# Substitutions in a minibinder against an HTH asnC-type domain-containing protein

Target, an HTH asnC-type domain-containing protein: MLDETDRRLLTALQKNAHLTAQELGQQLNLSSSQAGRRRQRLEADGYIRGYHARLDPVRMGLNVQGFVQVHLGTHGPEHSASFARLMATRPEIVSVWTMTGDADYLLRVYCDDLPSLNRLIHDVLLPHQAVSRVHSQIVMDQLKQDGPLPT

Starting binder: GLPPPQKVRSSDKDETERVYLIAQAAYVRYRAVKARAEATGDPALKAEAAELHAYLKGFSLTILKPKQ

A model of the two together, with the target as the first chain:
Amino acid sequence: MLDETDRRLLTALQKNAHLTAQELGQQLNLSSSQAGRRRQRLEADGYIRGYHARLDPVRMGLNVQGFVQVHLGTHGPEHSASFARLMATRPEIVSVWTMTGDADYLLRVYCDDLPSLNRLIHDVLLPHQAVSRVHSQIVMDQLKQDGPLPT
Amino acid sequence: GLPPPQKVRSSDKDETERVYLIAQAAYVRYRAVKARAEATGDPALKAEAAELHAYLKGFSLTILKPKQ
Repeated sequence: MLDETDRRLLTALQKNAHLTAQELGQQLNLSSSQAGRRRQRLEADGYIRGYHARLDPVRMGLNVQGFVQVHLGTHGPEHSASFARLMATRPEIVSVWTMTGDADYLLRVYCDDLPSLNRLIHDVLLPHQAVSRVHSQIVMDQLKQDGPLPT
Repeated sequence: GLPPPQKVRSSDKDETERVYLIAQAAYVRYRAVKARAEATGDPALKAEAAELHAYLKGFSLTILKPKQ
């Protein structure tokens, strides 16, 4: 469904989402209207899921990025749904994945400091009846940001 | 100096908080020393940043639910 021009358009937008239809057309050798229609179709078809500002966590006072593994001791659809709802309520938890292997969930979290991370674990995660243990790792350096997806 | 790196497995909230406070102090110092080492090129600061990096690399914390 993607042709080569679509792939070039997506590459350009991932580098600069402020490009106008005219600027896209200039880069891709399309008219402004051709570029605009392609962008709109890619949005409507779900290839472009949205546009978001990327913030600097440290400037926002979020000095700790952590990856937290959660193990459930009690499994079942109601327990999993209840835990998913709990995680959804916490702005500190910015991503959640179910995982193959030992841990049931992997969480990416941003907290002000390490004591705040400890409070999230002890006051929010561990009290949930399904949770049996939590393992935390702290990001020391992020060497690569979330980069553009290859097209 | 710094205490030995800790692989901590505990259900005691006060103990885990103390461990995180130690790690927090090392983490704050690491960031400051690394920034100054990059800005100045000072070999002593680079060495201190590497020591803090190695210390923090050894840190991990597993927290267990104490009862059900």

All structures and binding outcomes here are computational predictions, and none has been measured.

## 1. L61M/T62V

What does L61M/T62V do in the binder's second strand?

Result: A predicted gain, and this candidate becomes the working design. M61 keeps the backbone pairing with target S136 but loses a backbone hydrogen bond to target H135. V62 packs against H135, which threonine hydrogen-bonded. This comparison alone cannot separate the two effects.

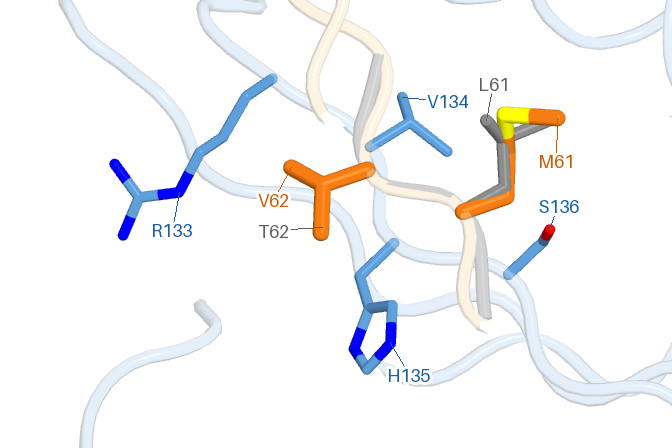
L61M/T62V beside target R133 to S136, with old side chains gray, new ones orange and target residues blue. Throughout, dashed lines are the polar contacts of just the one model drawn; the text counts only contacts that most of the models share.

## 2. L56W

How does L56W fare in the binder's second helix?

Result: It is expected to reduce affinity and is dropped. Tryptophan rests on target M140 as leucine does, but binder Y30 loses target D141, and binder Y20 loses target L117. The bulky ring may shift the first helix.

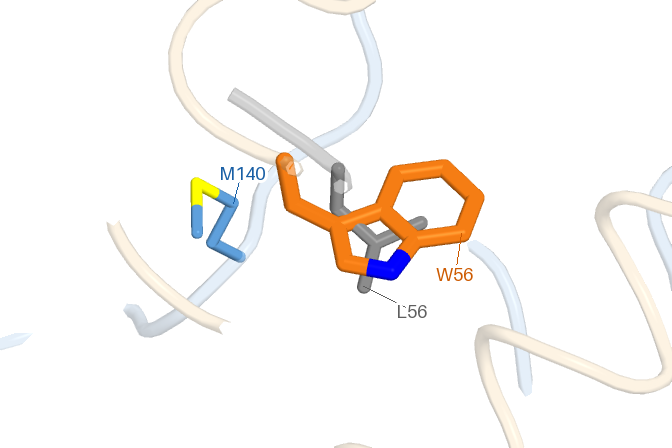
L56W beside target M140.

## 3. Y30H

What follows from Y30H, a smaller ring in the binder's first helix?

Result: It is expected to enhance affinity and is kept. Tyrosine lies against target M140 and D141 and hydrogen-bonds D141, whereas histidine only grazes M140. Binder S60 gains a hydrogen bond to target H135, but some packing disappears elsewhere, so the contacts do not readily explain the gain.

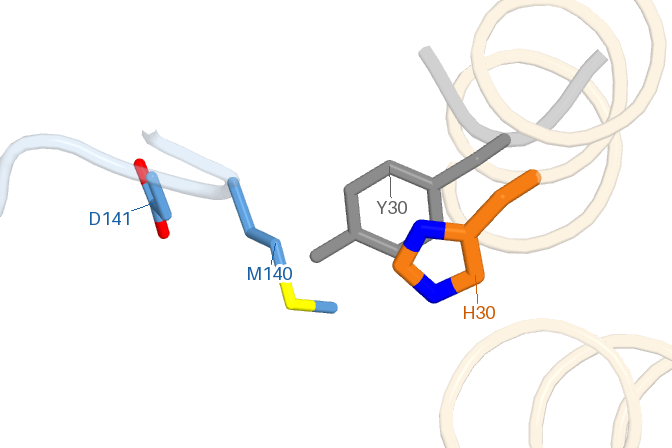
Y30H with target M140 and D141.

## 4. Y20R/H53W

How does Y20R/H53W, with one substitution in each helix, compare?

Result: A large predicted loss, so neither is kept. R20 retains the hydrogen bond to target S136 and adds one to N118, but exchanges contact with target L114 for L117. W53, like histidine, sits against target M140. Placing a charge among leucines may be costly, although W53 could also contribute.

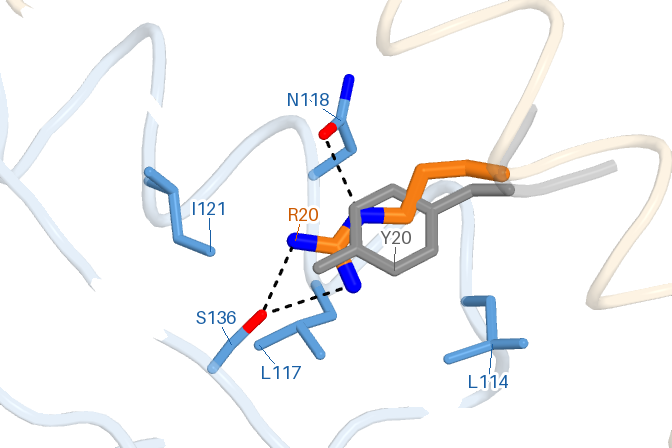
Y20R among target L114, L117, N118, I121 and S136.

## 5. A23M

What happens when A23M lengthens a side chain in the first helix?

Result: The candidate brings a predicted gain and becomes the working design. Alanine brushes target L114, and methionine also reaches I138, both lightly. Binder K13, Y20 and K34 gain contacts with target N118, L117 and D141, respectively, suggesting a better-seated helix.

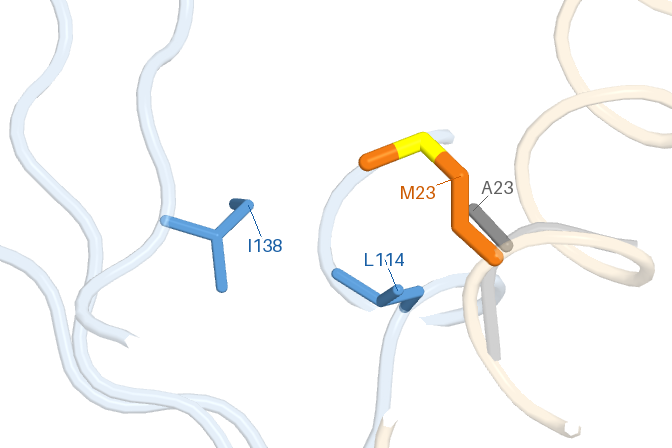
A23M near target L114 and I138.

## 6. M61E

What does a negative charge do in the second strand, as in M61E?

Result: It is expected to reduce affinity sharply, and M61 stays. Glutamate contacts target Q137, while the backbone pairing with target S136 passes to binder V62, which leaves target H135. The strand appears to slip, perhaps to avoid burying the charge.

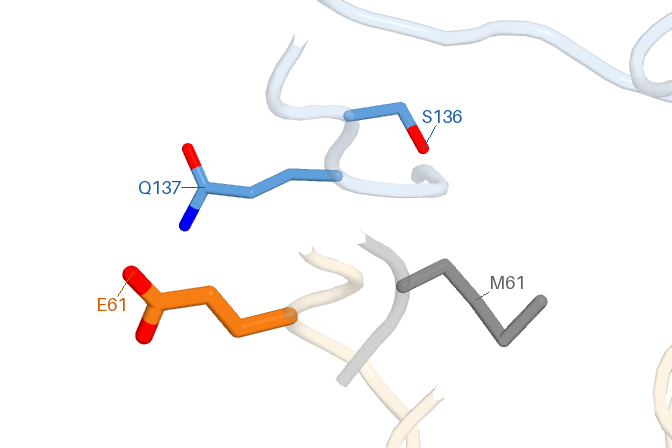
M61E near target S136 and Q137, with the old binder laid onto the new pose.

## 7. K34Y/M61H

How does K34Y/M61H affect the complex?

Result: The predicted loss is large, and the pair is discarded. In the working design, K34 forms a salt bridge with target D141 and M61 pairs with target S136. This candidate cannot be placed reliably on the target, so its contacts offer no explanation.

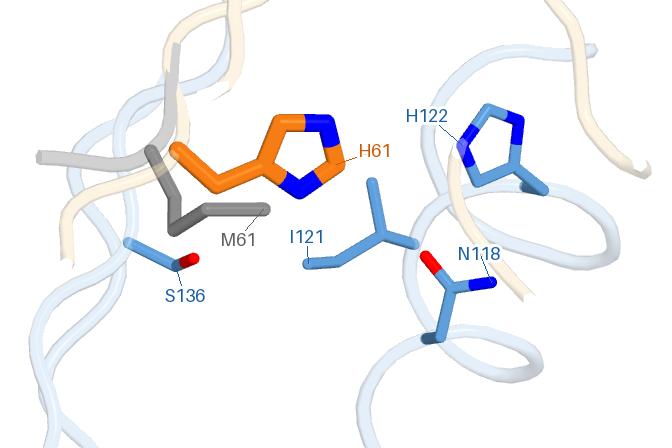
M61H with target N118, I121, H122 and S136.

## 8. S11H/M61Y

What comes of adding rings to a loop and a strand with S11H/M61Y?

Result: Affinity is expected to fall steeply, so both are left out. Binder position 11 still only skims target H122, and Y61 keeps the backbone pairing with target S136. However, binder K13, L21 and Q24 each lose contact with a target residue. Tyrosine's bulk might disturb their helix, but its effect is not isolated.

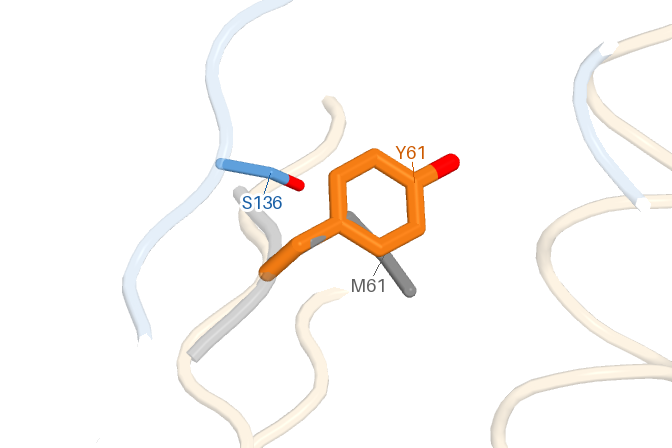
M61Y beside target S136.

## 9. T16Y

How does the first helix respond to T16Y?

Result: With a large predicted loss, so T16 remains. Threonine hydrogen-bonds target N118 and H122, whereas tyrosine bonds H122 and merely leans on N118. Binder K13 also loses its salt bridge to target D123. A small polar side chain probably fits this spot better.

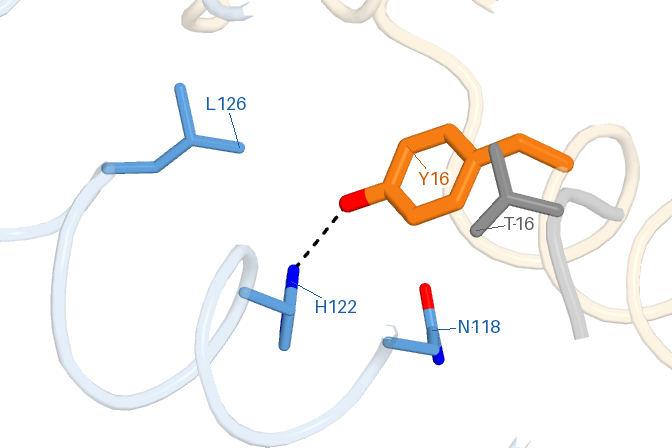
T16Y with target N118, H122 and L126.

## 10. L21Y/K65M

What is the effect of L21Y/K65M?

Result: The pair is expected to reduce affinity greatly and is dropped. Y21 preserves leucine's contact with target P115. In the binder's final loop, M65 still pairs with target S132 but loses lysine's hydrogen bonds to the target backbone at L126, H128, Q129 and V131. Methionine has no ammonium group to offer backbone carbonyls, a plausible cause, though Y21 may contribute.

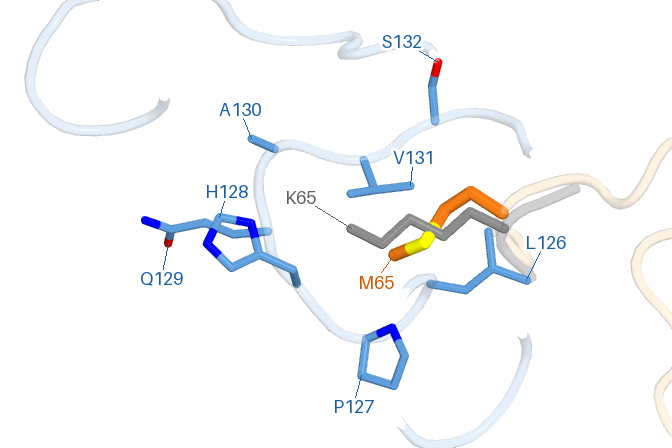
K65M beside target L126 to S132.

## 11. V62T

What happens when V62T restores the starting threonine?

Result: Predicted affinity is about unchanged, and V62 stays. A hydrogen bond to target H135 replaces packing against it, and either seems adequate. Both residues are beta-branched, which suits a strand. This points to M61 as the source of the first candidate's gain.

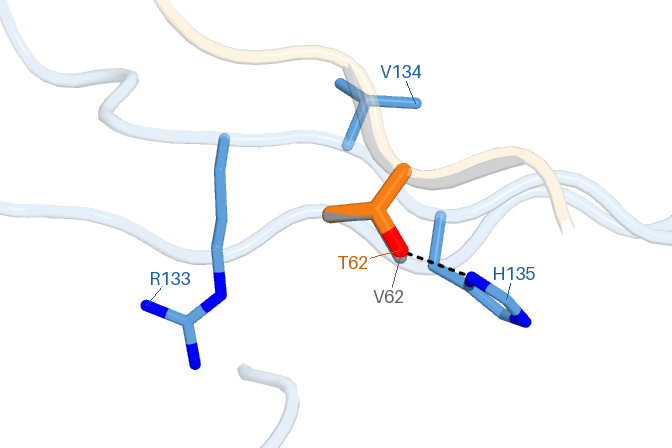
V62T beside target R133, V134 and H135.

## 12. D12T/K65F

How do the loop substitutions D12T/K65F fare?

Result: They give a large predicted loss and are not kept. Binder position 12 remains marginal to target H122. F65 only grazes target S132, losing both the backbone pairing and lysine's hydrogen bonds. This again suggests that K65 matters, although neither replacement is tested alone.

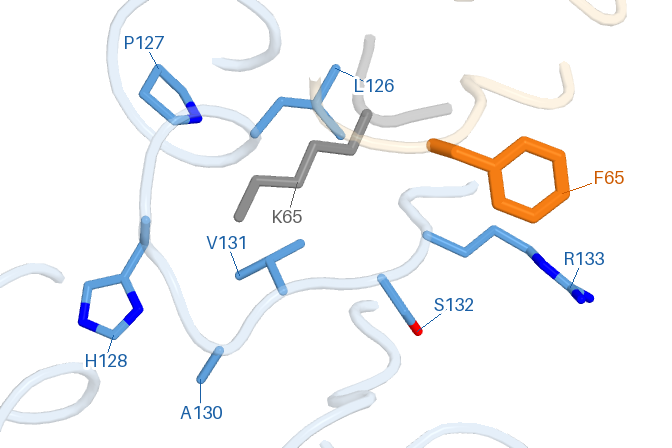
K65F near target L126, H128, V131 and S132.

## 13. M23R/H30Y

What does M23R/H30Y do in the first helix?

Result: A large predicted loss leaves the working design as it is. R23 lightly touches target L114 and I138, as methionine does, while Y30 regains its packing against target M140 and hydrogen bond to D141. Reversing an earlier gain and placing a charge beside hydrophobic residues could both hurt.

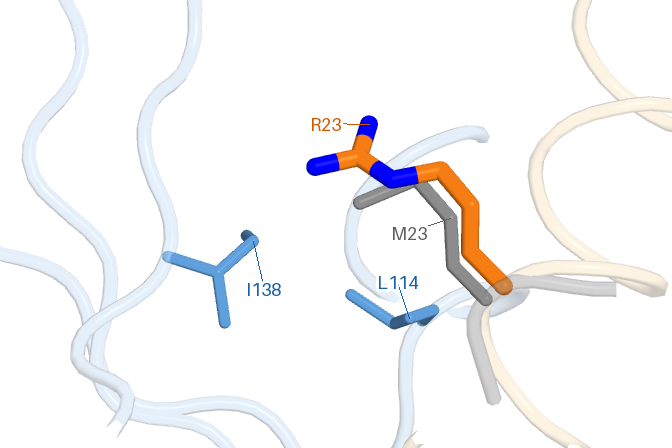
M23R near target L114 and I138.

## 14. M23Q/I63V

How does M23Q/I63V compare with the working design?

Result: It is expected to reduce affinity and is set aside. Q23 no longer reaches target I138. V63 keeps isoleucine's contacts with target I121, H122 and L126 and its backbone pairing with V134. Each substitution removes hydrophobic surface, so either might be responsible.

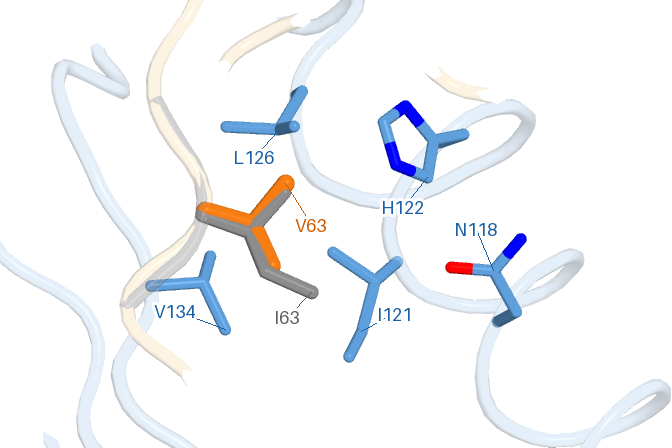
I63V among target N118, I121, H122, L126 and V134.

## 15. M61L

What follows when M61L brings back the starting leucine?

Result: A predicted loss, so methionine is retained. Both pair with the backbone of target S136, leaving the difference unexplained by contacts. Methionine's flexible, unbranched, nonpolar chain may fit where branched, charged or aromatic ones fit less well.

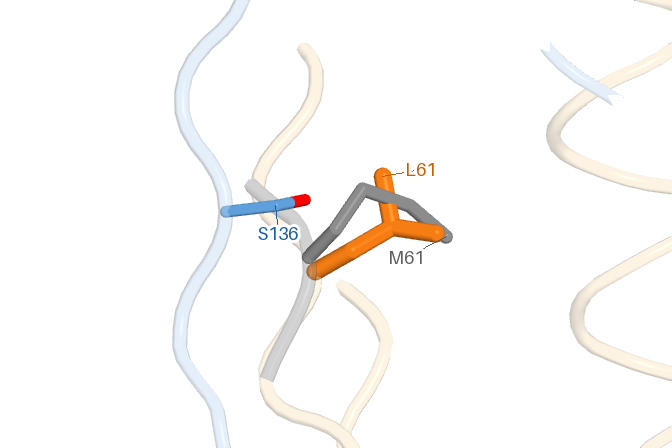
M61L beside target S136.

## 16. K34T

What does removing a charge with K34T do?

Result: There is essentially no predicted change, and K34 stays. Threonine gives up the salt bridge and scarcely reaches target D141, while binder H30 settles against target M140. The salt bridge appears dispensable.

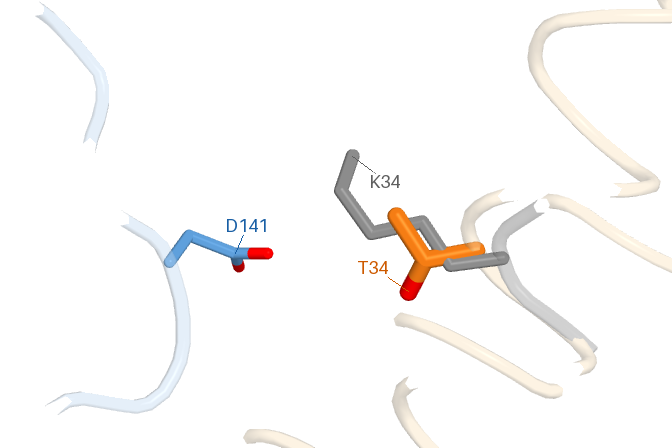
K34T near target D141.

## 17. K57R

How does K57R, which preserves the charge, fare in the second helix?

Result: Predicted affinity holds about level, and K57 remains. Lysine lies against target M140 and arginine only brushes it, so this contact probably contributes little.

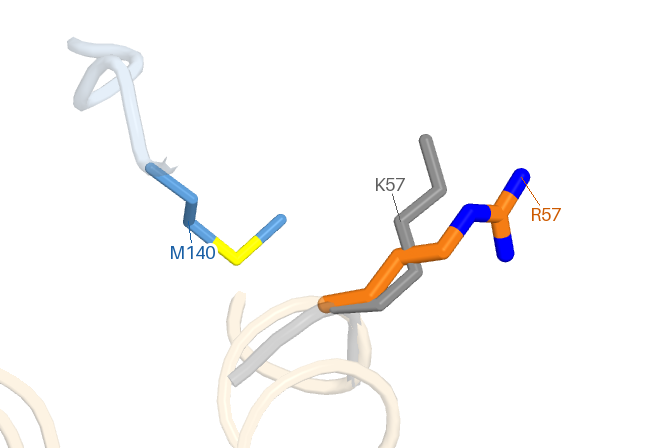
K57R near target M140.

## 18. H30V

What happens when H30V replaces the ring with a short, branched side chain?

Result: It is expected to reduce affinity strongly, so H30 is kept. Histidine's light touch on target M140 gives way to no persistent contact, and binder Q24 and K34 lose packing against target D113 and D141, respectively. Valine's low helix propensity may unsettle the helix.

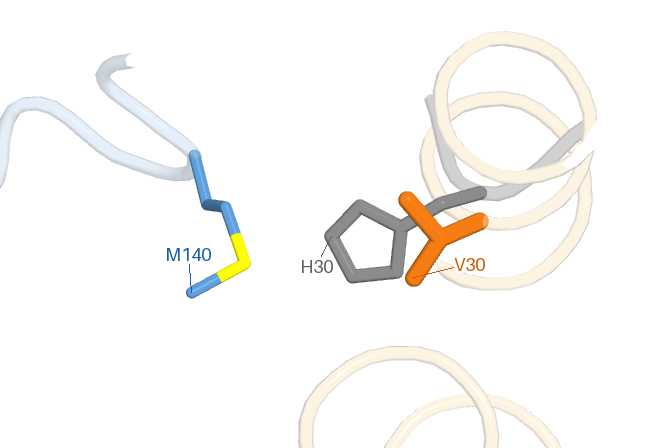
H30V near target M140.

## What the predictions favor

The best design carries A23M/Y30H/L61M/T62V, a large predicted gain over the start, with a confidently modelled interface.

Final binder: GLPPPQKVRSSDKDETERVYLIMQAAYVRHRAVKARAEATGDPALKAEAAELHAYLKGFSMVILKPKQ

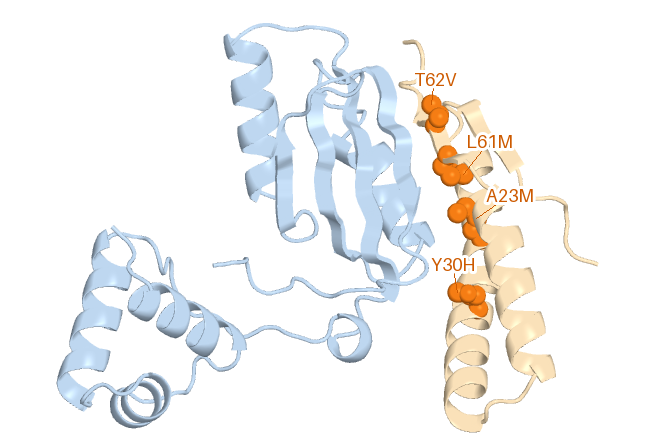
The final complex, with the target pale blue, the binder pale orange and side chains that differ from the start as orange spheres.

The predictions favor a binder whose backbone at positions 61, 63 and 65 pairs with target S136, V134 and S132. Methionine is the best residue tried at 61, while 62 accepts valine or threonine. Paired substitutions suggest keeping isoleucine at 63, against target I121 and L126, and lysine at 65 to bond the target's loop backbone.

In the binder's first helix, they favor small, polar T16 by target N118 and H122, nonpolar M23 near target L114 and I138, and histidine over tyrosine or valine at 30. Aromatic Y20 probably suits the target's leucines. The K34 salt bridge and the choice of lysine or arginine at 57 seem to matter little.

They disfavor extra bulk at binder positions 16 and 56, glutamate at 61 and valine at 30. Rings at 61 and arginine at 20 or 23 also look unfavorable, though that evidence comes only from paired substitutions.